Researcher: The target is the metazoan Defective in cullin neddylation protein.

Target sequence: MTRLGCDSIDKLRKRCETIDREIQDSQQFKDFYQFTFNFAKNPGQKGLDLEMAIAYWNFIFTGRFKFLDLWCEFLKSHYKRAIPKDTWNLLLEFSNTIDDTMSNYDEDGAWPVLIDEFVEYARPLITNATTPAASSNS

Starting minibinder sequence: SAELAAEERQIRQDMEDLDEALERGARYVRLLSERQLRALRRRFGVDDPRQPFVEMFRAHVRAAKARLREELAEVERRRRASQ

Backbone model:
């Protein structure tokens, strides 16, 4: 028996299985997330009702998106309208890309206007710790 | 008519898509990481956060299927009336 390599081989095999499963799960998650918009919205509407979007985001993005609470508070206080499909879809990419200070946000990128507006709202609140100010000057 | 038959096929396809969505949702909750589970427990104050998600998701699928069954019944009535 190769006792010296047995535990190391098992750990490597488990790591490889975990990595492969995480990649496959990431693809399945993206497909599930994007599909959710279509069945969660009311028939005949283009957008997803804000309360429904927030309910799903709270289950899906908790522990996955650092700015989830700020995002939801921004929408409740500033936007108050149904969520467009492109904003729903691109929020996942934003959540996977954005750093902890939003310093890598590309304002010239192909982000939806709503996400641009969120970044403007959120940056001062990040520097003021975790107490968001719900104010709008526009 | 051919239009009604196509509409019926689309409604039945939409119902099958909802069954597939239910399967995907069930797979998603089984793959939540320990970090996500801890965050969800803190957020919702529950021991098993998968249960509220599964219930919300199934309720949506059930409501969507109920609407599609009503649409299907209407299409079938219109087809019978056109015979």
């Amino acid at each position: 028996m190769t006792r010296l390599g047995c535990d190391s081989i098992d750990k490597l095999r488990k790591r490889c299985e975990t990595i492969d499963r995480e990649i496959q799960d990431s693809q399945q998650f993206k497909d599930f997330y994007q599909f959710t918009f279509n069945f969660a919205k009311n028939p005949g509407q283009k957008g997803l009702d804000l309360e429904m979007a927030i309910a799903y985001w709270n289950f899906i993005f908790t522990g996955r998106f650092k700015f989830l609470d700020l995002w939801c508070e921004f929408l409740k206080s500033h936007y108050k309208r149904a969520i467009p499909k492109d904003t729903w879809n691109l929020l996942l990419e934003f959540s996977n890309t954005i750093d902890d200070t939003m310093s890598n946000y590309d304002e010239d990128g192909a982000w939806p206007v709503l996400i641009d507006e969120f970044v403007e709202y959120a940056r001062p609140l990040i520097t003021n710790a975790t107490t968001p100010a719900a104010s709008s000057n526009s | 008519s051919a239009e009604l038959a196509a509409e019926e096929r689309q409604i039945r396809q939409d119902m099958e898509d909802l069954d597939e969505a239910l399967e995907r949702g069930a797979r998603y909750v089984r793959l939540l990481s320990e970090r996500q589970l801890r965050a969800l427990r803190r957020r919702f104050g529950v021991d098993d956060p998968r249960q509220p998600f599964v219930e919300m998701f199934r309720a949506h699928v059930r409501a969507a299927k109920a609407r599609l069954r009503e649409e299907l019944a209407e299409v079938e009535r219109r087809r019978r009336a056109s015979q």

Modeller: Every structure here is predicted, and every outcome is inferred from those predictions rather than measured.

Researcher: What does Ala21Gly do in the binder's first helix?

Modeller: It is predicted to be beneficial. Ala21 rests against target Phe35 and Phe39, which glycine only grazes. Binder His60 gains a hydrogen bond to the backbone of target Phe39 and loses contact with target Met52. Removing the methyl group may let the binder settle differently against these rings. Gly21 is carried forward.

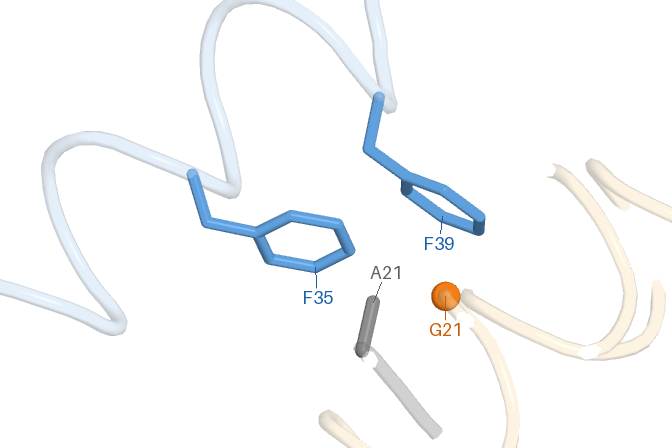
Ala21Gly beside target Phe35 and Phe39, with the old side chain gray, the new residue orange and target residues blue. In every panel, a dashed line is a polar contact in that particular model; the text follows the consensus of the predictions, so the two can differ.

Researcher: What about adding Phe44Leu in helix 2 and Met56Phe in helix 3?

Modeller: The pair is predicted to be beneficial. Leu44 keeps the contact with target Phe59 but drops target Asn58. Phe56 meets target Ala55, Tyr56 and Phe59, as methionine does, and its ring may fit this aromatic patch better. Binder Gln36 also gains a hydrogen bond to target Arg64. Neither substitution can be credited alone, and both join the best design so far.

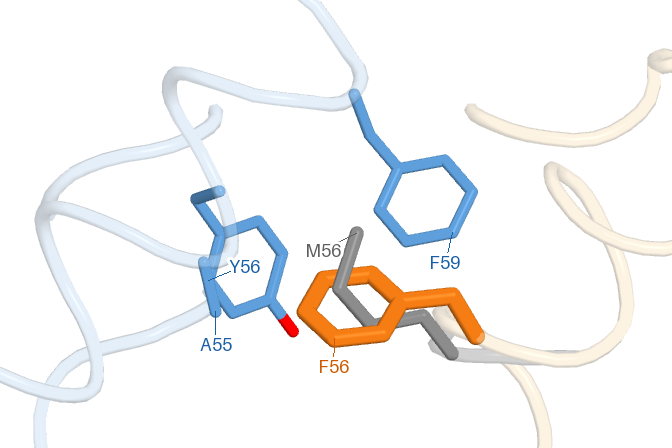
Met56Phe with target Ala55, Tyr56 and Phe59.

Researcher: How do Leu22Trp and Arg24Ile fare together in helix 1?

Modeller: This mutant is predicted to be strongly deleterious. Leu22 brushes target Phe39, whereas tryptophan finds no lasting partner. Arg24 lies against target Phe35, while isoleucine meets target Phe32 instead. Binder Gln36 loses its hydrogen bond to target Arg64, suggesting a wider shift that either substitution could cause.

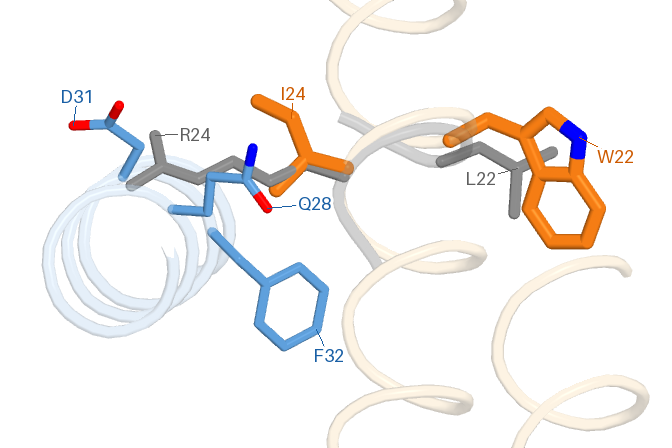
Arg24Ile and Leu22Trp with target Gln28, Asp31 and Phe32, the old binder superimposed on the new pose.

Researcher: And Pro52Tyr, in helix 3?

Modeller: It is predicted to be strongly deleterious. Proline lightly touches target Phe59, and tyrosine makes no stable contact. Binder Arg35 and Gln36 lose their hydrogen bonds to target Gly63 and Arg64. Proline's compact, rigid ring may matter more for local shape than for direct contact.

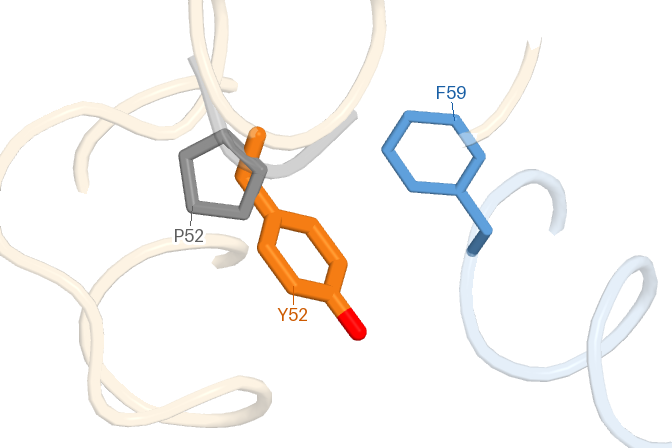
Pro52Tyr with target Phe59.

Researcher: What happens with Pro52Trp?

Modeller: This too is predicted to be strongly deleterious. Tryptophan does pack against target Phe59, as do binder Val29 and Leu32, but the same hydrogen bonds to the target's Gly63 and Arg64 loop disappear. Bulk here may displace helix 2 from that loop.

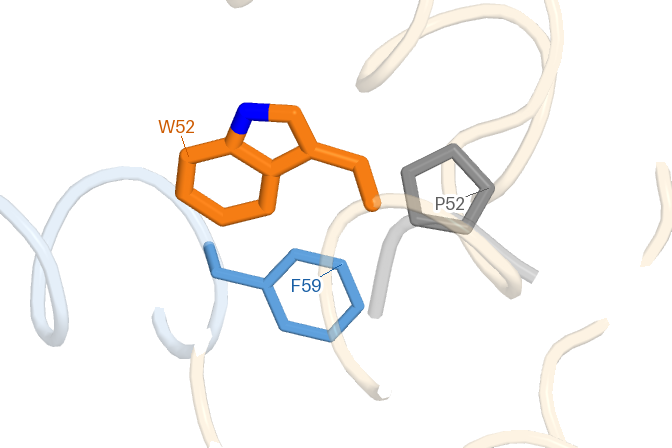
Pro52Trp with target Phe59.

Researcher: What about Phe53Leu, one position along?

Modeller: The substitution is predicted to be strongly deleterious. Phe53 sits against a hydrophobic cluster of target Phe32, Phe59 and Ile60. The mutant cannot be placed reliably on the target, so its contacts are unknown. Leucine may be too small to replace the broad ring.

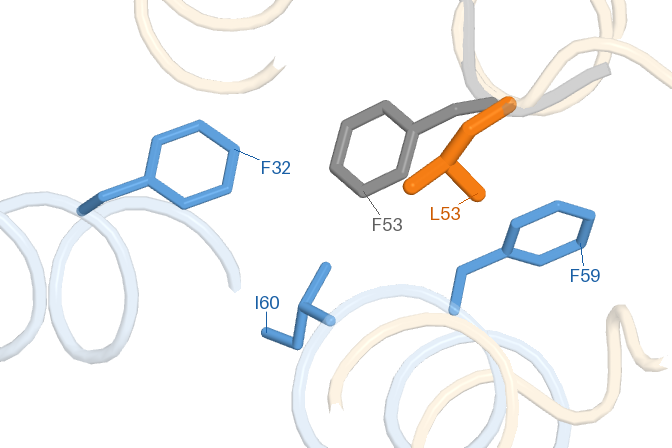
Phe53Leu superimposed on the earlier design's pose, with target Phe32, Phe59 and Ile60.

Researcher: And Phe53Arg?

Modeller: Arginine is also predicted to be strongly deleterious, again with no trustworthy arrangement of the complex. In phenylalanine's place it would bring a charge among nonpolar side chains, which is probably costly.

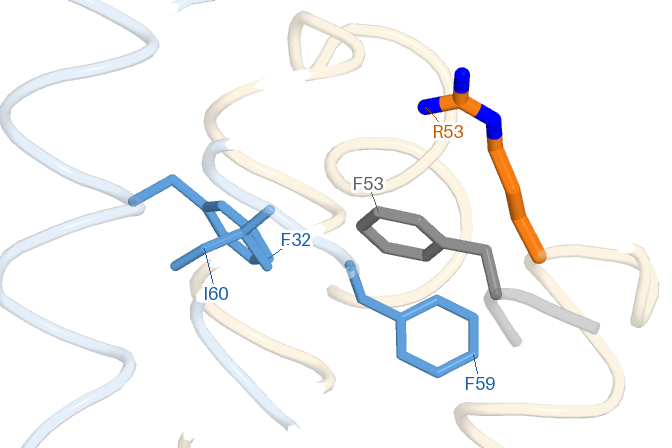
Phe53Arg superimposed on the earlier design's pose, with target Phe32, Phe59 and Ile60.

Researcher: How does Phe53Met compare with the best design so far?

Modeller: It is predicted to be deleterious, though less severely than leucine or arginine. Methionine keeps target Phe59 but loses target Phe32 and Ile60. Its flexible chain seems to replace only part of the ring's packing, so Phe53 stays.

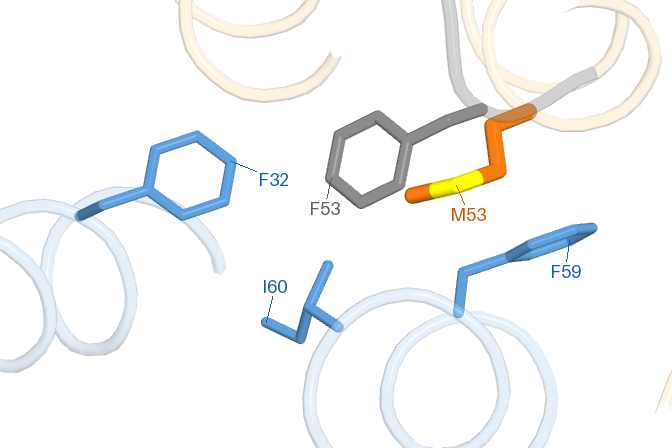
Phe53Met with target Phe32, Phe59 and Ile60.

Researcher: What comes of Arg42Lys in helix 2 with Phe57Ala in helix 3?

Modeller: Together they are predicted to be deleterious. Neither residue at binder position 42 holds a contact with the target. Phe57 reaches target Phe32, Phe39, Tyr56 and Ile60, while alanine merely skims that tyrosine. Lost hydrophobic packing is the likelier cause, although the pairing leaves that unproven.

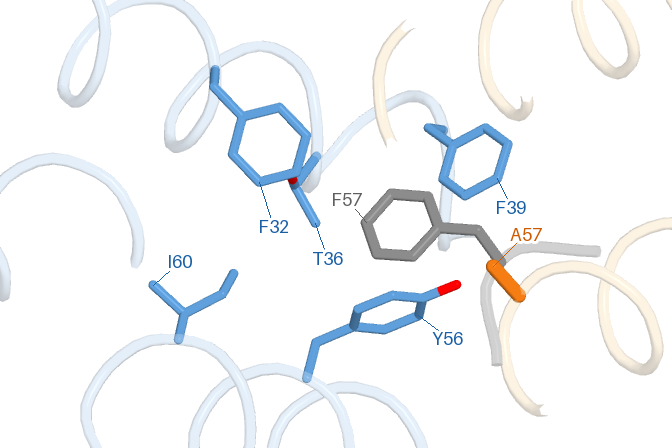
Phe57Ala with target Phe32, Thr36, Phe39, Tyr56 and Ile60.

Researcher: What if Gly21Ala is combined with Pro52Leu?

Modeller: That combination is predicted to be strongly deleterious. Alanine restores packing against target Phe35 and Phe39, and leucine engages target Phe59 more fully than proline does. However, binder Arg35 and Gln36 lose contacts with target Gly63 and Arg64. This fits the earlier preferences for Gly21 and Pro52, without separating their effects.

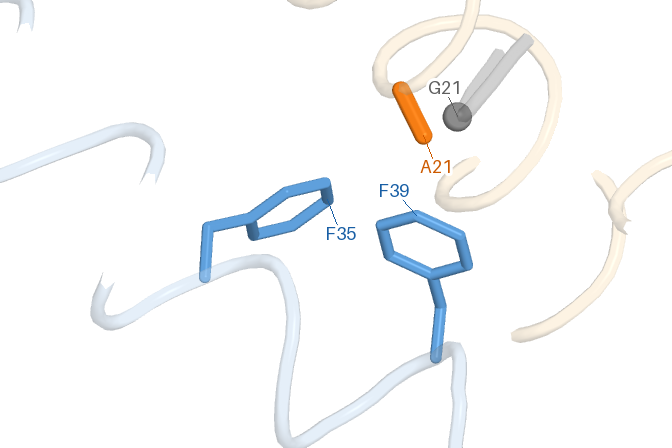
Gly21Ala with target Phe35 and Phe39.

Researcher: And Leu40Gln in helix 2 with His60Val in helix 3?

Modeller: The mutant is predicted to be strongly deleterious, and its placement on the target is uncertain. Leu40 lies against target Phe59 and Thr62, where glutamine may be too polar. His60 contacts target Phe39 and Ala40 and hydrogen-bonds to the former's backbone, which valine's side chain cannot do. Either loss could be responsible.

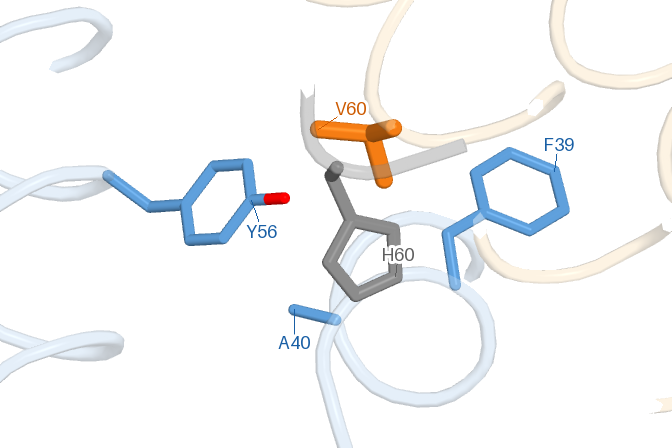
His60Val with target Phe39, Ala40 and Tyr56.

Researcher: What does Phe57Met do?

Modeller: It is predicted to be beneficial. Of the ring's target partners, Phe32, Phe39, Tyr56 and Ile60, methionine keeps only Tyr56, so its own contacts do not explain the gain. Elsewhere, binder Leu18 gains packing against target Phe39, and binder His60 reaches target Met52 and hydrogen-bonds to target Tyr56. A flexible side chain may let these residues settle while filling more space than alanine. Met57 joins the best design so far.

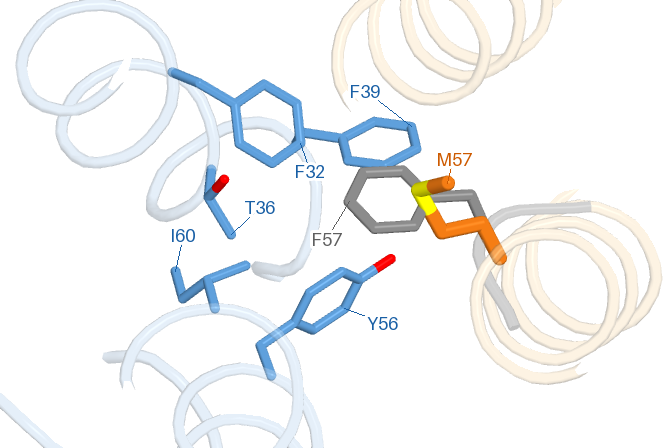
Phe57Met with target Phe32, Thr36, Phe39, Tyr56 and Ile60.

Researcher: How does Arg43Tyr fare in helix 2 of that design?

Modeller: Tyrosine there is predicted to be strongly deleterious. Arg43 forms a salt bridge with target Asp69 and hydrogen bonds to target Asn58 and Thr62. Tyrosine retains only the asparagine as a partner. This polar patch appears to favor arginine's positive charge and multiple hydrogen-bond donors.

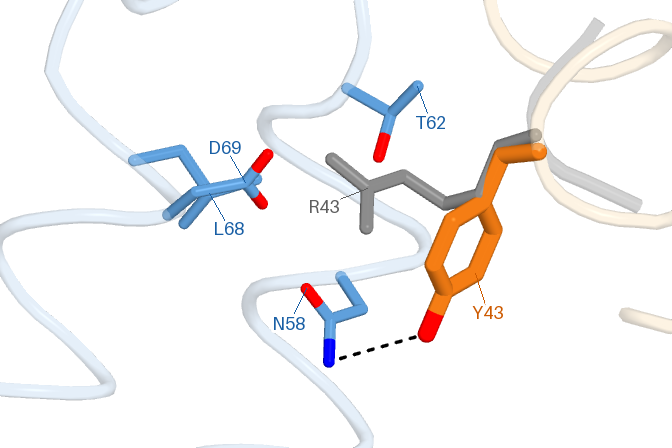
Arg43Tyr with target Asn58, Thr62, Leu68 and Asp69.

Researcher: What about Phe53Tyr?

Modeller: It is predicted to be deleterious. The ring keeps target Phe59 but trades target Ile60 for Tyr56, against which binder His60 no longer packs. The added hydroxyl may be awkward in this hydrophobic site and shift the ring.

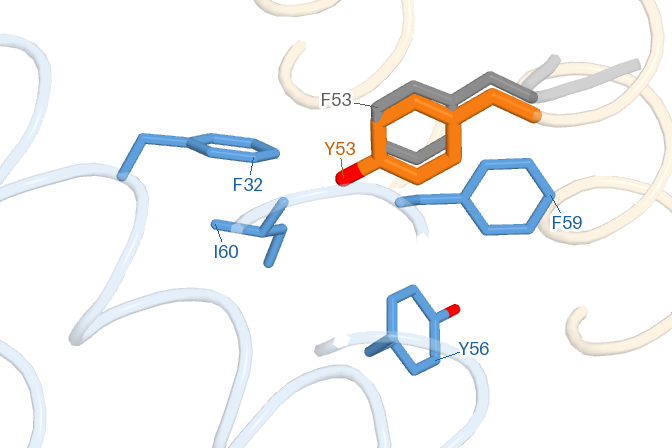
Phe53Tyr with target Phe32, Tyr56, Phe59 and Ile60.

Researcher: And Leu40Met together with Met57Tyr?

Modeller: These are predicted to be strongly deleterious as a pair. Met40 keeps target Thr62 but loses target Phe59. Tyr57 retains target Tyr56 and adds target Phe32 and Phe39, plus a hydrogen bond to target Thr36. Meanwhile, binder Phe53 loses target Ile60, and binder His60 loses target Met52. The larger ring may disturb its neighbors, or the missing leucine may be the problem.

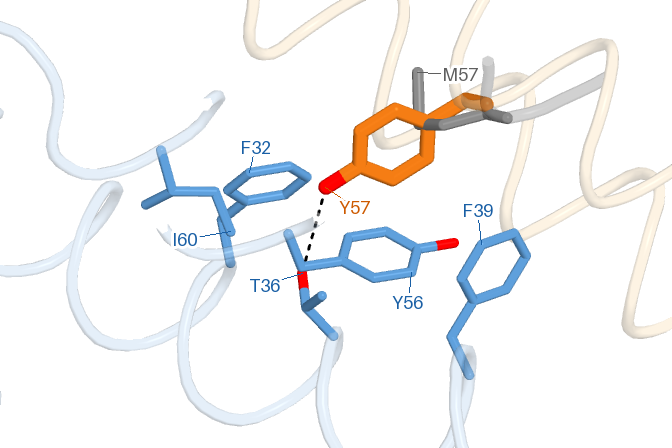
Met57Tyr with target Phe32, Thr36, Phe39, Tyr56 and Ile60.

Researcher: What do Glu23Val in helix 1 and Glu76Gln in helix 3 do?

Modeller: They are predicted to be neutral. Neither position has a lasting target contact before or after, which probably explains why removing these charges matters little. Binder Met57 picks up target Phe39 without a clear benefit, and the substitutions are not kept.

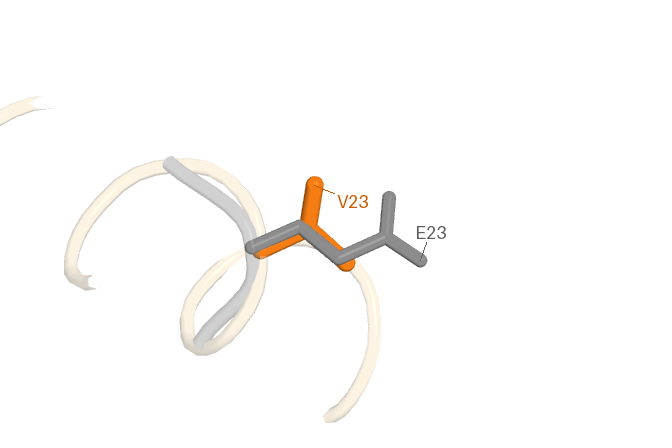
Glu23Val, with no target residue near enough to be drawn.

Researcher: Which design is best overall?

Modeller: The one carrying Ala21Gly, Phe44Leu, Met56Phe and Phe57Met. It is predicted to be far better than the start, with a confidently modelled interface.

Its sequence is: SAELAAEERQIRQDMEDLDEGLERGARYVRLLSERQLRALRRRLGVDDPRQPFVEFMRAHVRAAKARLREELAEVERRRRASQ

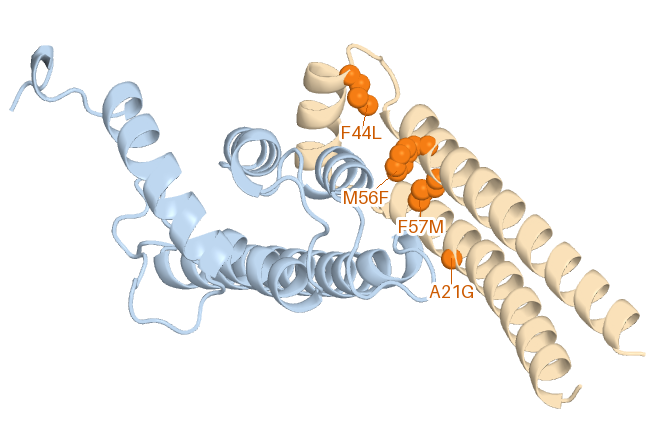
The whole final complex, with the target pale blue, the binder pale orange and side chains that differ from the start as orange spheres.

Researcher: What does this target want from a binder?

Modeller: The predictions favor a hydrophobic center with polar anchors around it. On the binder, that means phenylalanine at 53 against target Phe59 and Ile60, and flexible methionine at 57 against target Tyr56. Binder Leu40 and Phe56 also cover target Phe59, although the evidence for them, as for Leu44, comes only from paired substitutions. In helix 1, binder Leu18, Arg24 and Tyr28 lie along the target's phenylalanines, and glycine is preferred to alanine at 21.

The favored anchors are positively charged binder Arg43 facing target Asp69, binder Arg35 and Gln36 hydrogen-bonding to the target's Gly63 and Arg64 loop, and binder His60 bonding to target Tyr56 and the backbone of target Phe39.

The predictions disfavor bulky replacements for binder Pro52, smaller or more polar residues at 53, and tyrosine in place of Arg43. They also argue against adding local packing at the expense of the anchors' hydrogen bonds.